Engineer: A tryptophan sits among the helices at this site on the target, an AbrB/MazE/SpoVT family DNA-binding domain-containing protein from Romboutsia.

Target: MKIDSIKISKALERTQINLEKMINDSSKVNECIKVIKKIWDDLETILFYIDVKNLEQDKFDAFTNVMSCFEDIVDNLENNYFNRYMKEFYDSINVFNSVFKQEYNSFVDERKAKIAFNKSGGTAKGTAITNRVTIPTSWIKELGINQENREVKLTLKDNKITVEKIK

Starting nanobody, numbered sequentially: EVQLVESGGGQVETGGSLRLSCQASGSIEKVAVLAWFRQRPGKEREFVATIFRLFGTITYGSSVKGRFTISRDNAKSTVYLQMNSLKPEDTAVYYCYAQKSNVISWGQGTQVTVSS

In silico complex, binder last:
Amino acid sequence: MKIDSIKISKALERTQINLEKMINDSSKVNECIKVIKKIWDDLETILFYIDVKNLEQDKFDAFTNVMSCFEDIVDNLENNYFNRYMKEFYDSINVFNSVFKQEYNSFVDERKAKIAFNKSGGTAKGTAITNRVTIPTSWIKELGINQENREVKLTLKDNKITVEKIK
Amino acid sequence: EVQLVESGGGQVETGGSLRLSCQASGSIEKVAVLAWFRQRPGKEREFVATIFRLFGTITYGSSVKGRFTISRDNAKSTVYLQMNSLKPEDTAVYYCYAQKSNVISWGQGTQVTVSS
């Protein structure tokens, strides 16, 4: 039995962003409420499936804590504490998955990519190479990088390249 | 932390009714999960009913569904369990439960005895 924390987290993040952008549009607020209700209905379905009447206390507590943490997110969709409650919700899902002996999803998104080695100039004796990798659009949006704020800091340390937004 | 005190237990004949109350020491308006559990003689504690704050979602144990009703009164900081059509197998100590995030509170329990 598994709660897809990545899918739920992405839906809640989209809901929070939409509420910030569309606070004066009641039809868009209703759409956000429908997303919240749909996630809740999925949690209720899991509650029904796990048949709470036969649960040991630690399993009951772990699952109801997931639902309690979701309620905290809903209470805080439009304030500065949203990310804190998202972390608590994610942690509660990890505990639930562990107690039910299921694999859990971490807040890590991974992709394989290839470096493109492109020749940038056409001199007969000189070669300039550009090295490019495609960063997923969703990762760039998550960092708040856009056309107006597109500079990043590149750091090479311990055989890793880190890309960070410049404030 | 919320402290919980159950009341309303007692002895009743088969087919009778009882209403249990659970008085909280503070506001229950933001309590995420309120529940009743019971422990029958010689058995492990078992789930009876829950009520969630969000959307008022209610869940019952299969052995009590249709006979028991959980409710909450935020103004009185009280949760209730209305028990109808009682059977001897409903004899147990009934416990009130509250959860807010990862903080859980239990009542001390109230005895319900259903005679044949």

Analyst: Every structure here is predicted, and every binding outcome is computed from those structures, not measured.

Engineer: The first trial is F52D/F55Y, in the binder's CDR2. Phe52 touches target Trp40, Leu47 and Met67; Phe55 touches target Ile36, Lys37 and Trp40.

Analyst: It is predicted to bind far more weakly, with no reliable placement. Burying a charge among hydrophobic groups is a plausible cause, though the changes aren't separated.

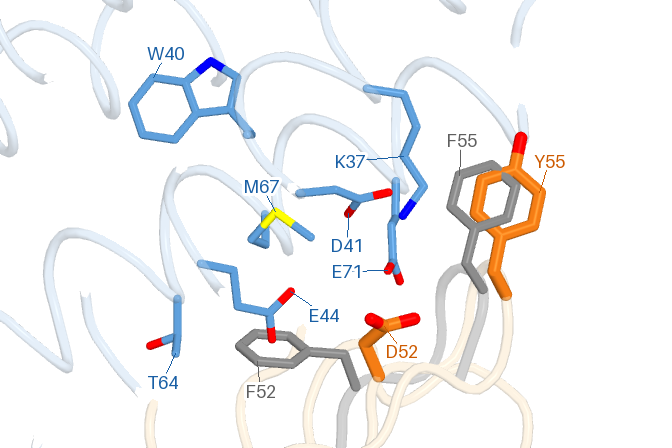
F52D/F55Y near target Trp40 and Met67, with old side chains gray, new ones orange and target residues blue. In every panel, a dashed line is a polar contact in that particular model; the text goes by what most predictions agree on, which may be fewer bonds.

Engineer: What about L54M/T57V? Leu54 lies against target Trp40, Phe70, Glu71 and Val74, while Thr57 hydrogen-bonds to target Trp40 and Glu44.

Analyst: The modelled interaction gets stronger, making this the current lead. Met54 keeps those neighbours except Val74, Val57 meets target Leu47, and binder Phe52 gains target Val52 and Phe63. Better hydrophobic seating may outweigh the lost hydrogen bonds.

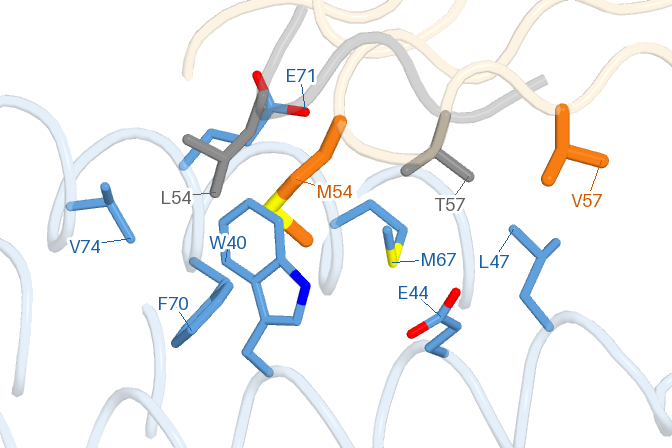
L54M/T57V near target Trp40, Leu47 and Phe70.

Engineer: In CDR3, Ile104 rests on target Asp61. What does I104N do?

Analyst: It is predicted to bind worse. Asn104 only grazes Asp61, suggesting that isoleucine's bulk provides useful packing.

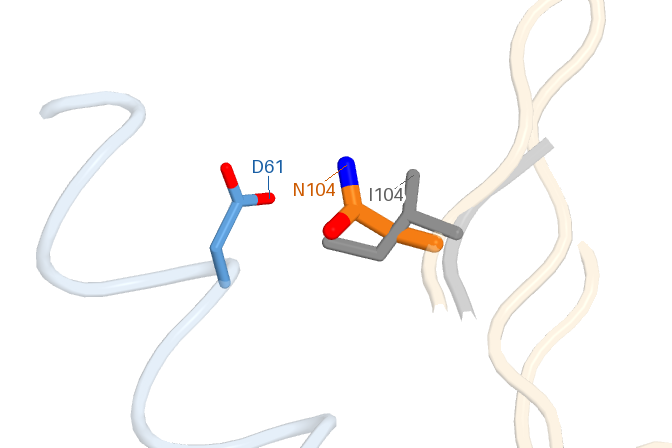
I104N beside target Asp61.

Engineer: And S101N, where the serine hydrogen-bonds to target Asp72?

Analyst: That is predicted to be neutral and isn't kept. Asn101 preserves the bond and adds a backbone bond to target Ser68, so either polar side chain seems adequate.

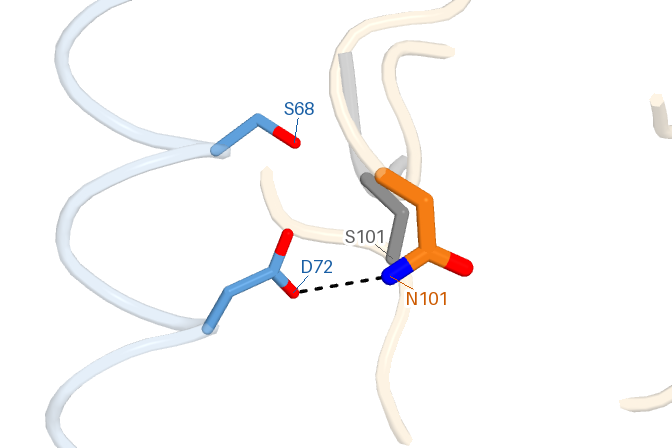
S101N beside target Ser68 and Asp72.

Engineer: How does T50N/F52Q fare? Thr50 skims target Val52 and Phe60; Phe52 now nestles among target Leu47, Val52, Phe63, Thr64 and Met67.

Analyst: The variant is expected to be a weaker binder. Asn50 remains peripheral, while Gln52 holds only Met67. Losing the ring's packing is the likelier cause.

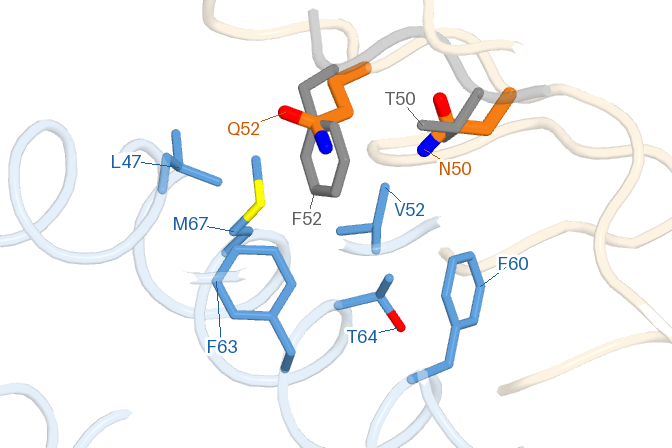
T50N/F52Q near target Leu47, Phe60 and Met67.

Engineer: Consider F55I/I104R. Phe55 covers target Trp40, Leu43, Glu44, Leu47 and Met67, and Ile104 meets target Asp61.

Analyst: The modelled interaction gets much weaker. Arg104 forms a salt bridge with Asp61, but Ile55 loses Leu43 and Leu47. The smaller side chain may underfill that surface, although either change could contribute.

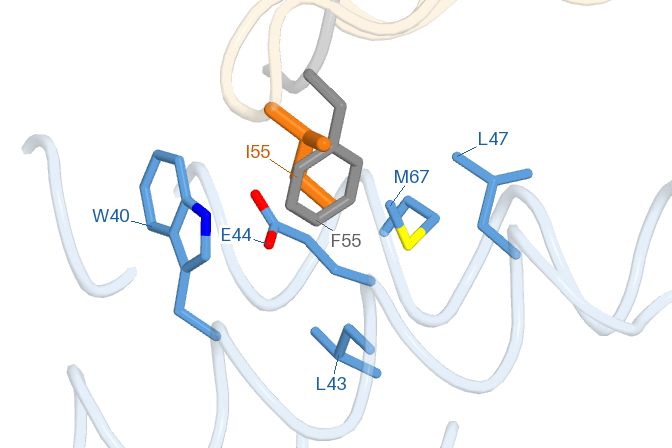
F55I near target Trp40, Leu43 and Leu47.

Engineer: What of R53E/M54D? Arg53 pairs with target Glu71, and Met54 touches target Trp40, Phe70 and Glu71.

Analyst: It is predicted to bind far worse, and no dependable arrangement emerges. Two added acids probably repel target Glu71 and Asp75, and aspartate suits aromatic neighbours poorly.

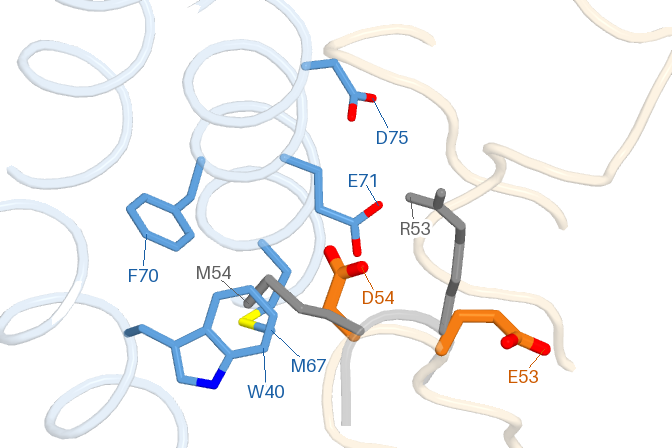
R53E/M54D laid onto the earlier design's pose, near target Trp40, Glu71 and Asp75.

Engineer: Gln99 lies along target Thr64, Asn65 and Ser68. What happens with Q99V?

Analyst: It is predicted to bind more tightly and becomes the current lead. Val99 touches only Thr64, but binder Asn102 and Ile104 gain packing on Asn65, so the benefit may come through the surrounding loop.

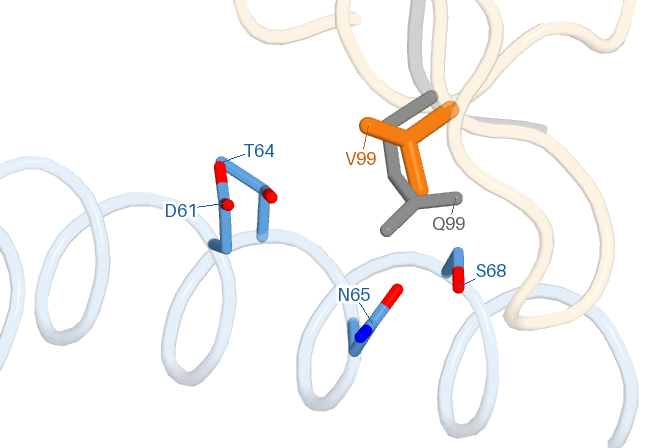
Q99V near target Thr64, Asn65 and Ser68.

Engineer: And Y97R/N102P? Tyr97 touches target Phe60 and hydrogen-bonds to Asp61 and Thr64; Asn102 engages target Asn65, Ser68 and Cys69.

Analyst: Together they are predicted to be strongly deleterious. Arg97 makes a salt bridge to Asp61 but leaves Phe60, and Pro102 has no lasting contact. Lost aromatic packing and a constrained loop could both matter.

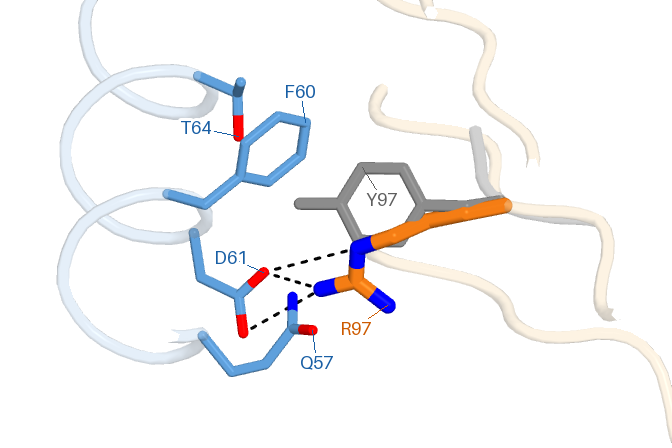
Y97R near target Phe60, Asp61 and Thr64.

Engineer: How about G56K/V99T? Gly56 has no consistent partner, and Val99 touches target Thr64.

Analyst: This is expected to be a stronger binder, and both changes join the current lead. Thr99 hydrogen-bonds to Thr64 and reaches target Asn65, plausibly because it adds a hydroxyl to valine's shape. Lys56 finds no stable partner, so its share is unclear.

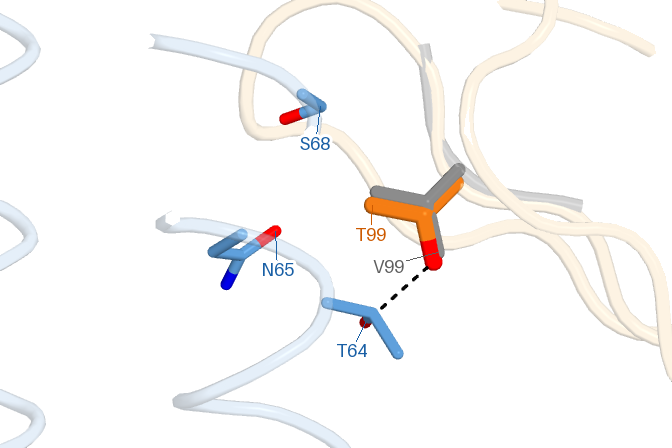
V99T near target Thr64 and Asn65.

Engineer: What if T99R replaces that threonine against target Thr64 and Asn65?

Analyst: Predicted binding is about the same, so threonine stays. Arg99 hydrogen-bonds to both and to target Asp61's backbone, but binder Asn102 loses contacts, perhaps cancelling the gain.

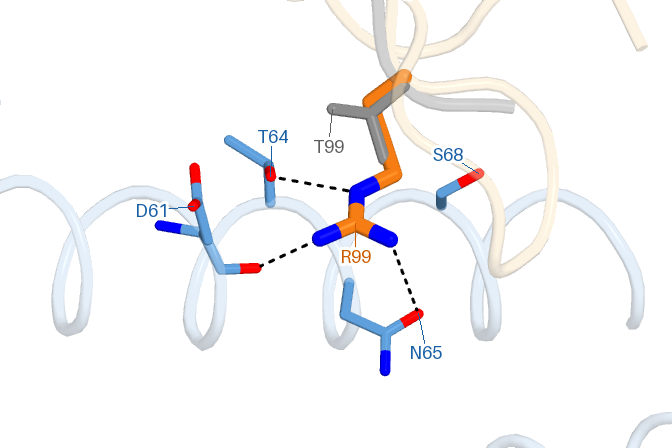
T99R near target Asp61, Thr64 and Asn65.

Engineer: In CDR1, Lys30 touches target Asp75, and Ala32 touches target Ser68 and Glu71. What does K30E/A32S do?

Analyst: The pair is predicted to be neutral and isn't adopted. Glu30 only brushes Glu71, while Ser32 hydrogen-bonds to it and binder Met54 loses its backbone bond there. These exchanges may balance.

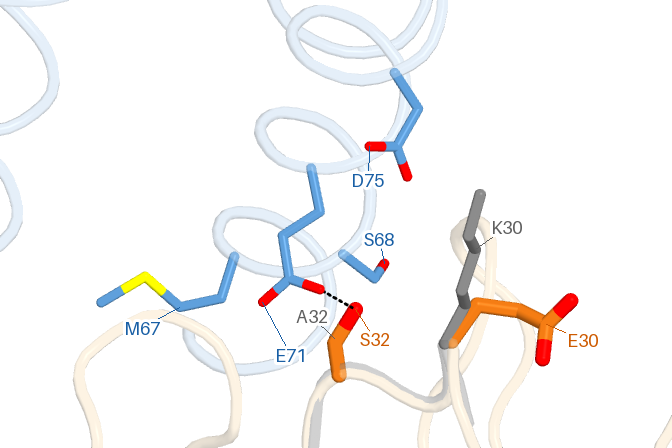
K30E/A32S near target Ser68, Glu71 and Asp75.

Engineer: And F52L/V57I? Phe52 occupies its pocket between target Leu47, Phe63 and Met67, and Val57 also touches Leu47.

Analyst: The modelled interaction gets weaker. Ile57 keeps its contact, but Leu52 retains only Leu47, suggesting that hydrophobicity without the ring's shape is insufficient.

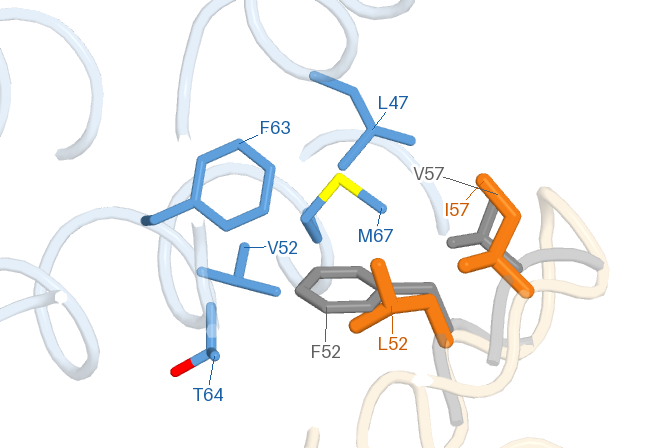
F52L/V57I near target Leu47, Phe63 and Met67.

Engineer: F52V/S101L changes the same phenylalanine, plus the serine bonded to target Asp72. What follows?

Analyst: It is predicted to bind much more weakly. Val52 reaches just target Leu47 and Met67, while Leu101 trades the Asp72 bond for a backbone bond to target Ser68. An underfilled pocket and a lost polar partner probably add up.

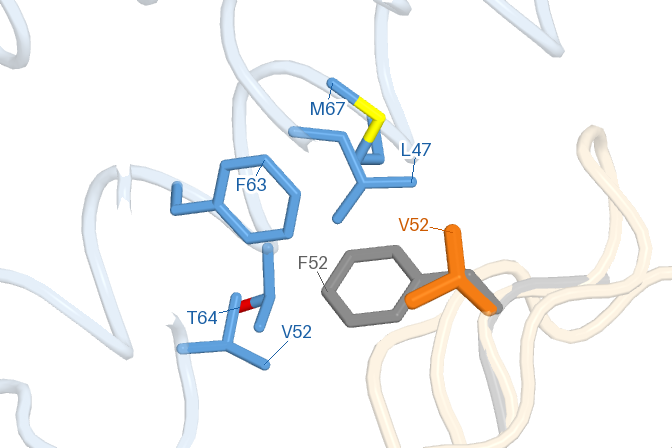
F52V near target Leu47, Phe63 and Met67.

Engineer: Met54 contacts target Trp40, Phe70, Glu71 and Val74. What about reverting it with M54L?

Analyst: The modelled interaction is essentially unchanged, and methionine stays. Leu54 keeps all but Val74. Either hydrophobe seems to serve, hinting that T57V mattered more in their earlier pairing.

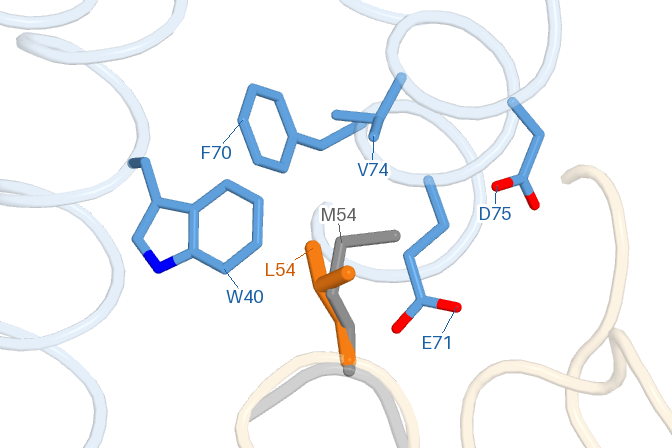
M54L near target Trp40, Phe70 and Val74.

Engineer: How does A32K fare, given the alanine's place against target Ser68 and Glu71?

Analyst: It is predicted to be deleterious, despite new salt bridges to target Asp72 and Asp75. Binder Asn102 loses its hold on target Ser68 and Cys69, so the long side chain may disturb CDR3.

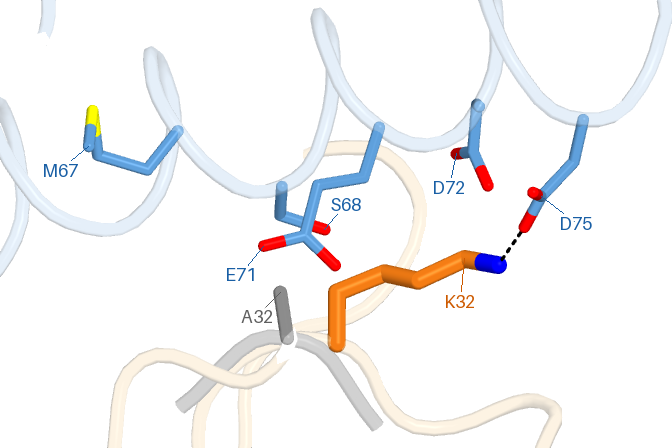
A32K near target Ser68, Asp72 and Asp75.

Engineer: And A32L/T99N, changing that alanine and the threonine on target Thr64 and Asn65?

Analyst: It is expected to be a far weaker binder. Leu32 adds target Met67 and Asn99 adds hydrogen bonds, yet binder Met54, Phe55 and Ile104 each lose a contact. Crowding at position 32 is plausible, but not isolated.

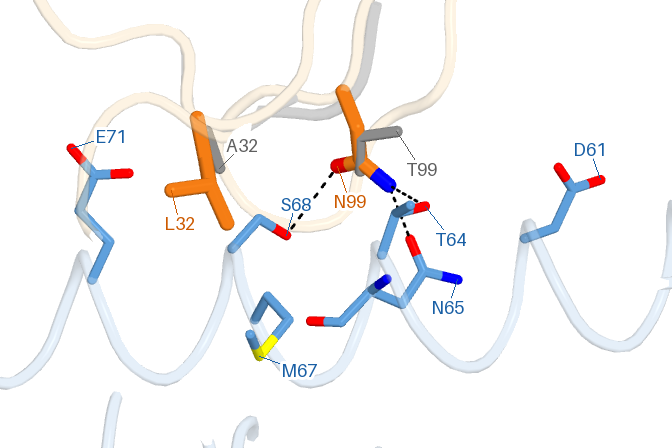
A32L/T99N near target Thr64, Met67 and Ser68.

Engineer: What about N102L? Asn102 touches target Asn65 and Cys69, and its backbone bonds to target Ser68.

Analyst: The change is predicted to be neutral and is left out. Leu102 keeps Asn65 and Cys69 and reaches target Glu88, which may offset losing the backbone bond.

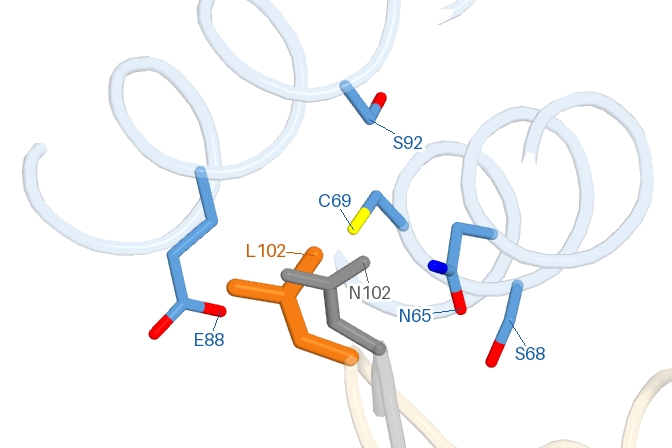
N102L near target Asn65, Cys69 and Glu88.

Engineer: Which design comes out best overall?

Analyst: The one carrying L54M/G56K/T57V/Q99T, which is predicted to bind far better than the start, with a confidently modelled interface.

Its sequence: EVQLVESGGGQVETGGSLRLSCQASGSIEKVAVLAWFRQRPGKEREFVATIFRMFKVITYGSSVKGRFTISRDNAKSTVYLQMNSLKPEDTAVYYCYATKSNVISWGQGTQVTVSS

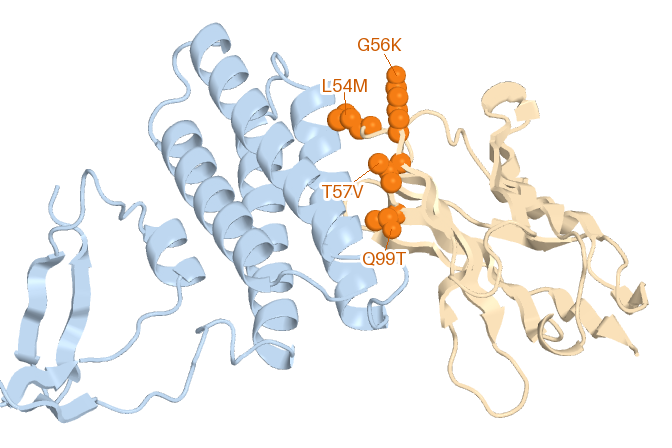
The final complex, with the target pale blue, the binder pale orange and side chains that differ from the start as orange spheres.

Engineer: What does this target want from a binder?

Analyst: The predictions favor a hydrophobic CDR2 over the target's Trp40, Leu47, Phe63, Met67 and Phe70. That means phenylalanines at binder positions 52 and 55, methionine or leucine at 54, and valine at 57, with Arg53 facing target Glu71 and Asp75. Most of that evidence comes from paired changes.

Along the target's more polar stretch from Asp61 to Asp72, they favor binder Tyr97, threonine or arginine at 99, serine or asparagine at 101, and isoleucine at 104. Position 102 accepts asparagine or leucine, while 32 does best small.

They argue against acids at binder positions 52 to 54, smaller replacements for the aromatic rings, and bulk at 32. Extra salt bridges and hydrogen bonds are no assurance of tighter predicted binding when neighbouring packing is lost.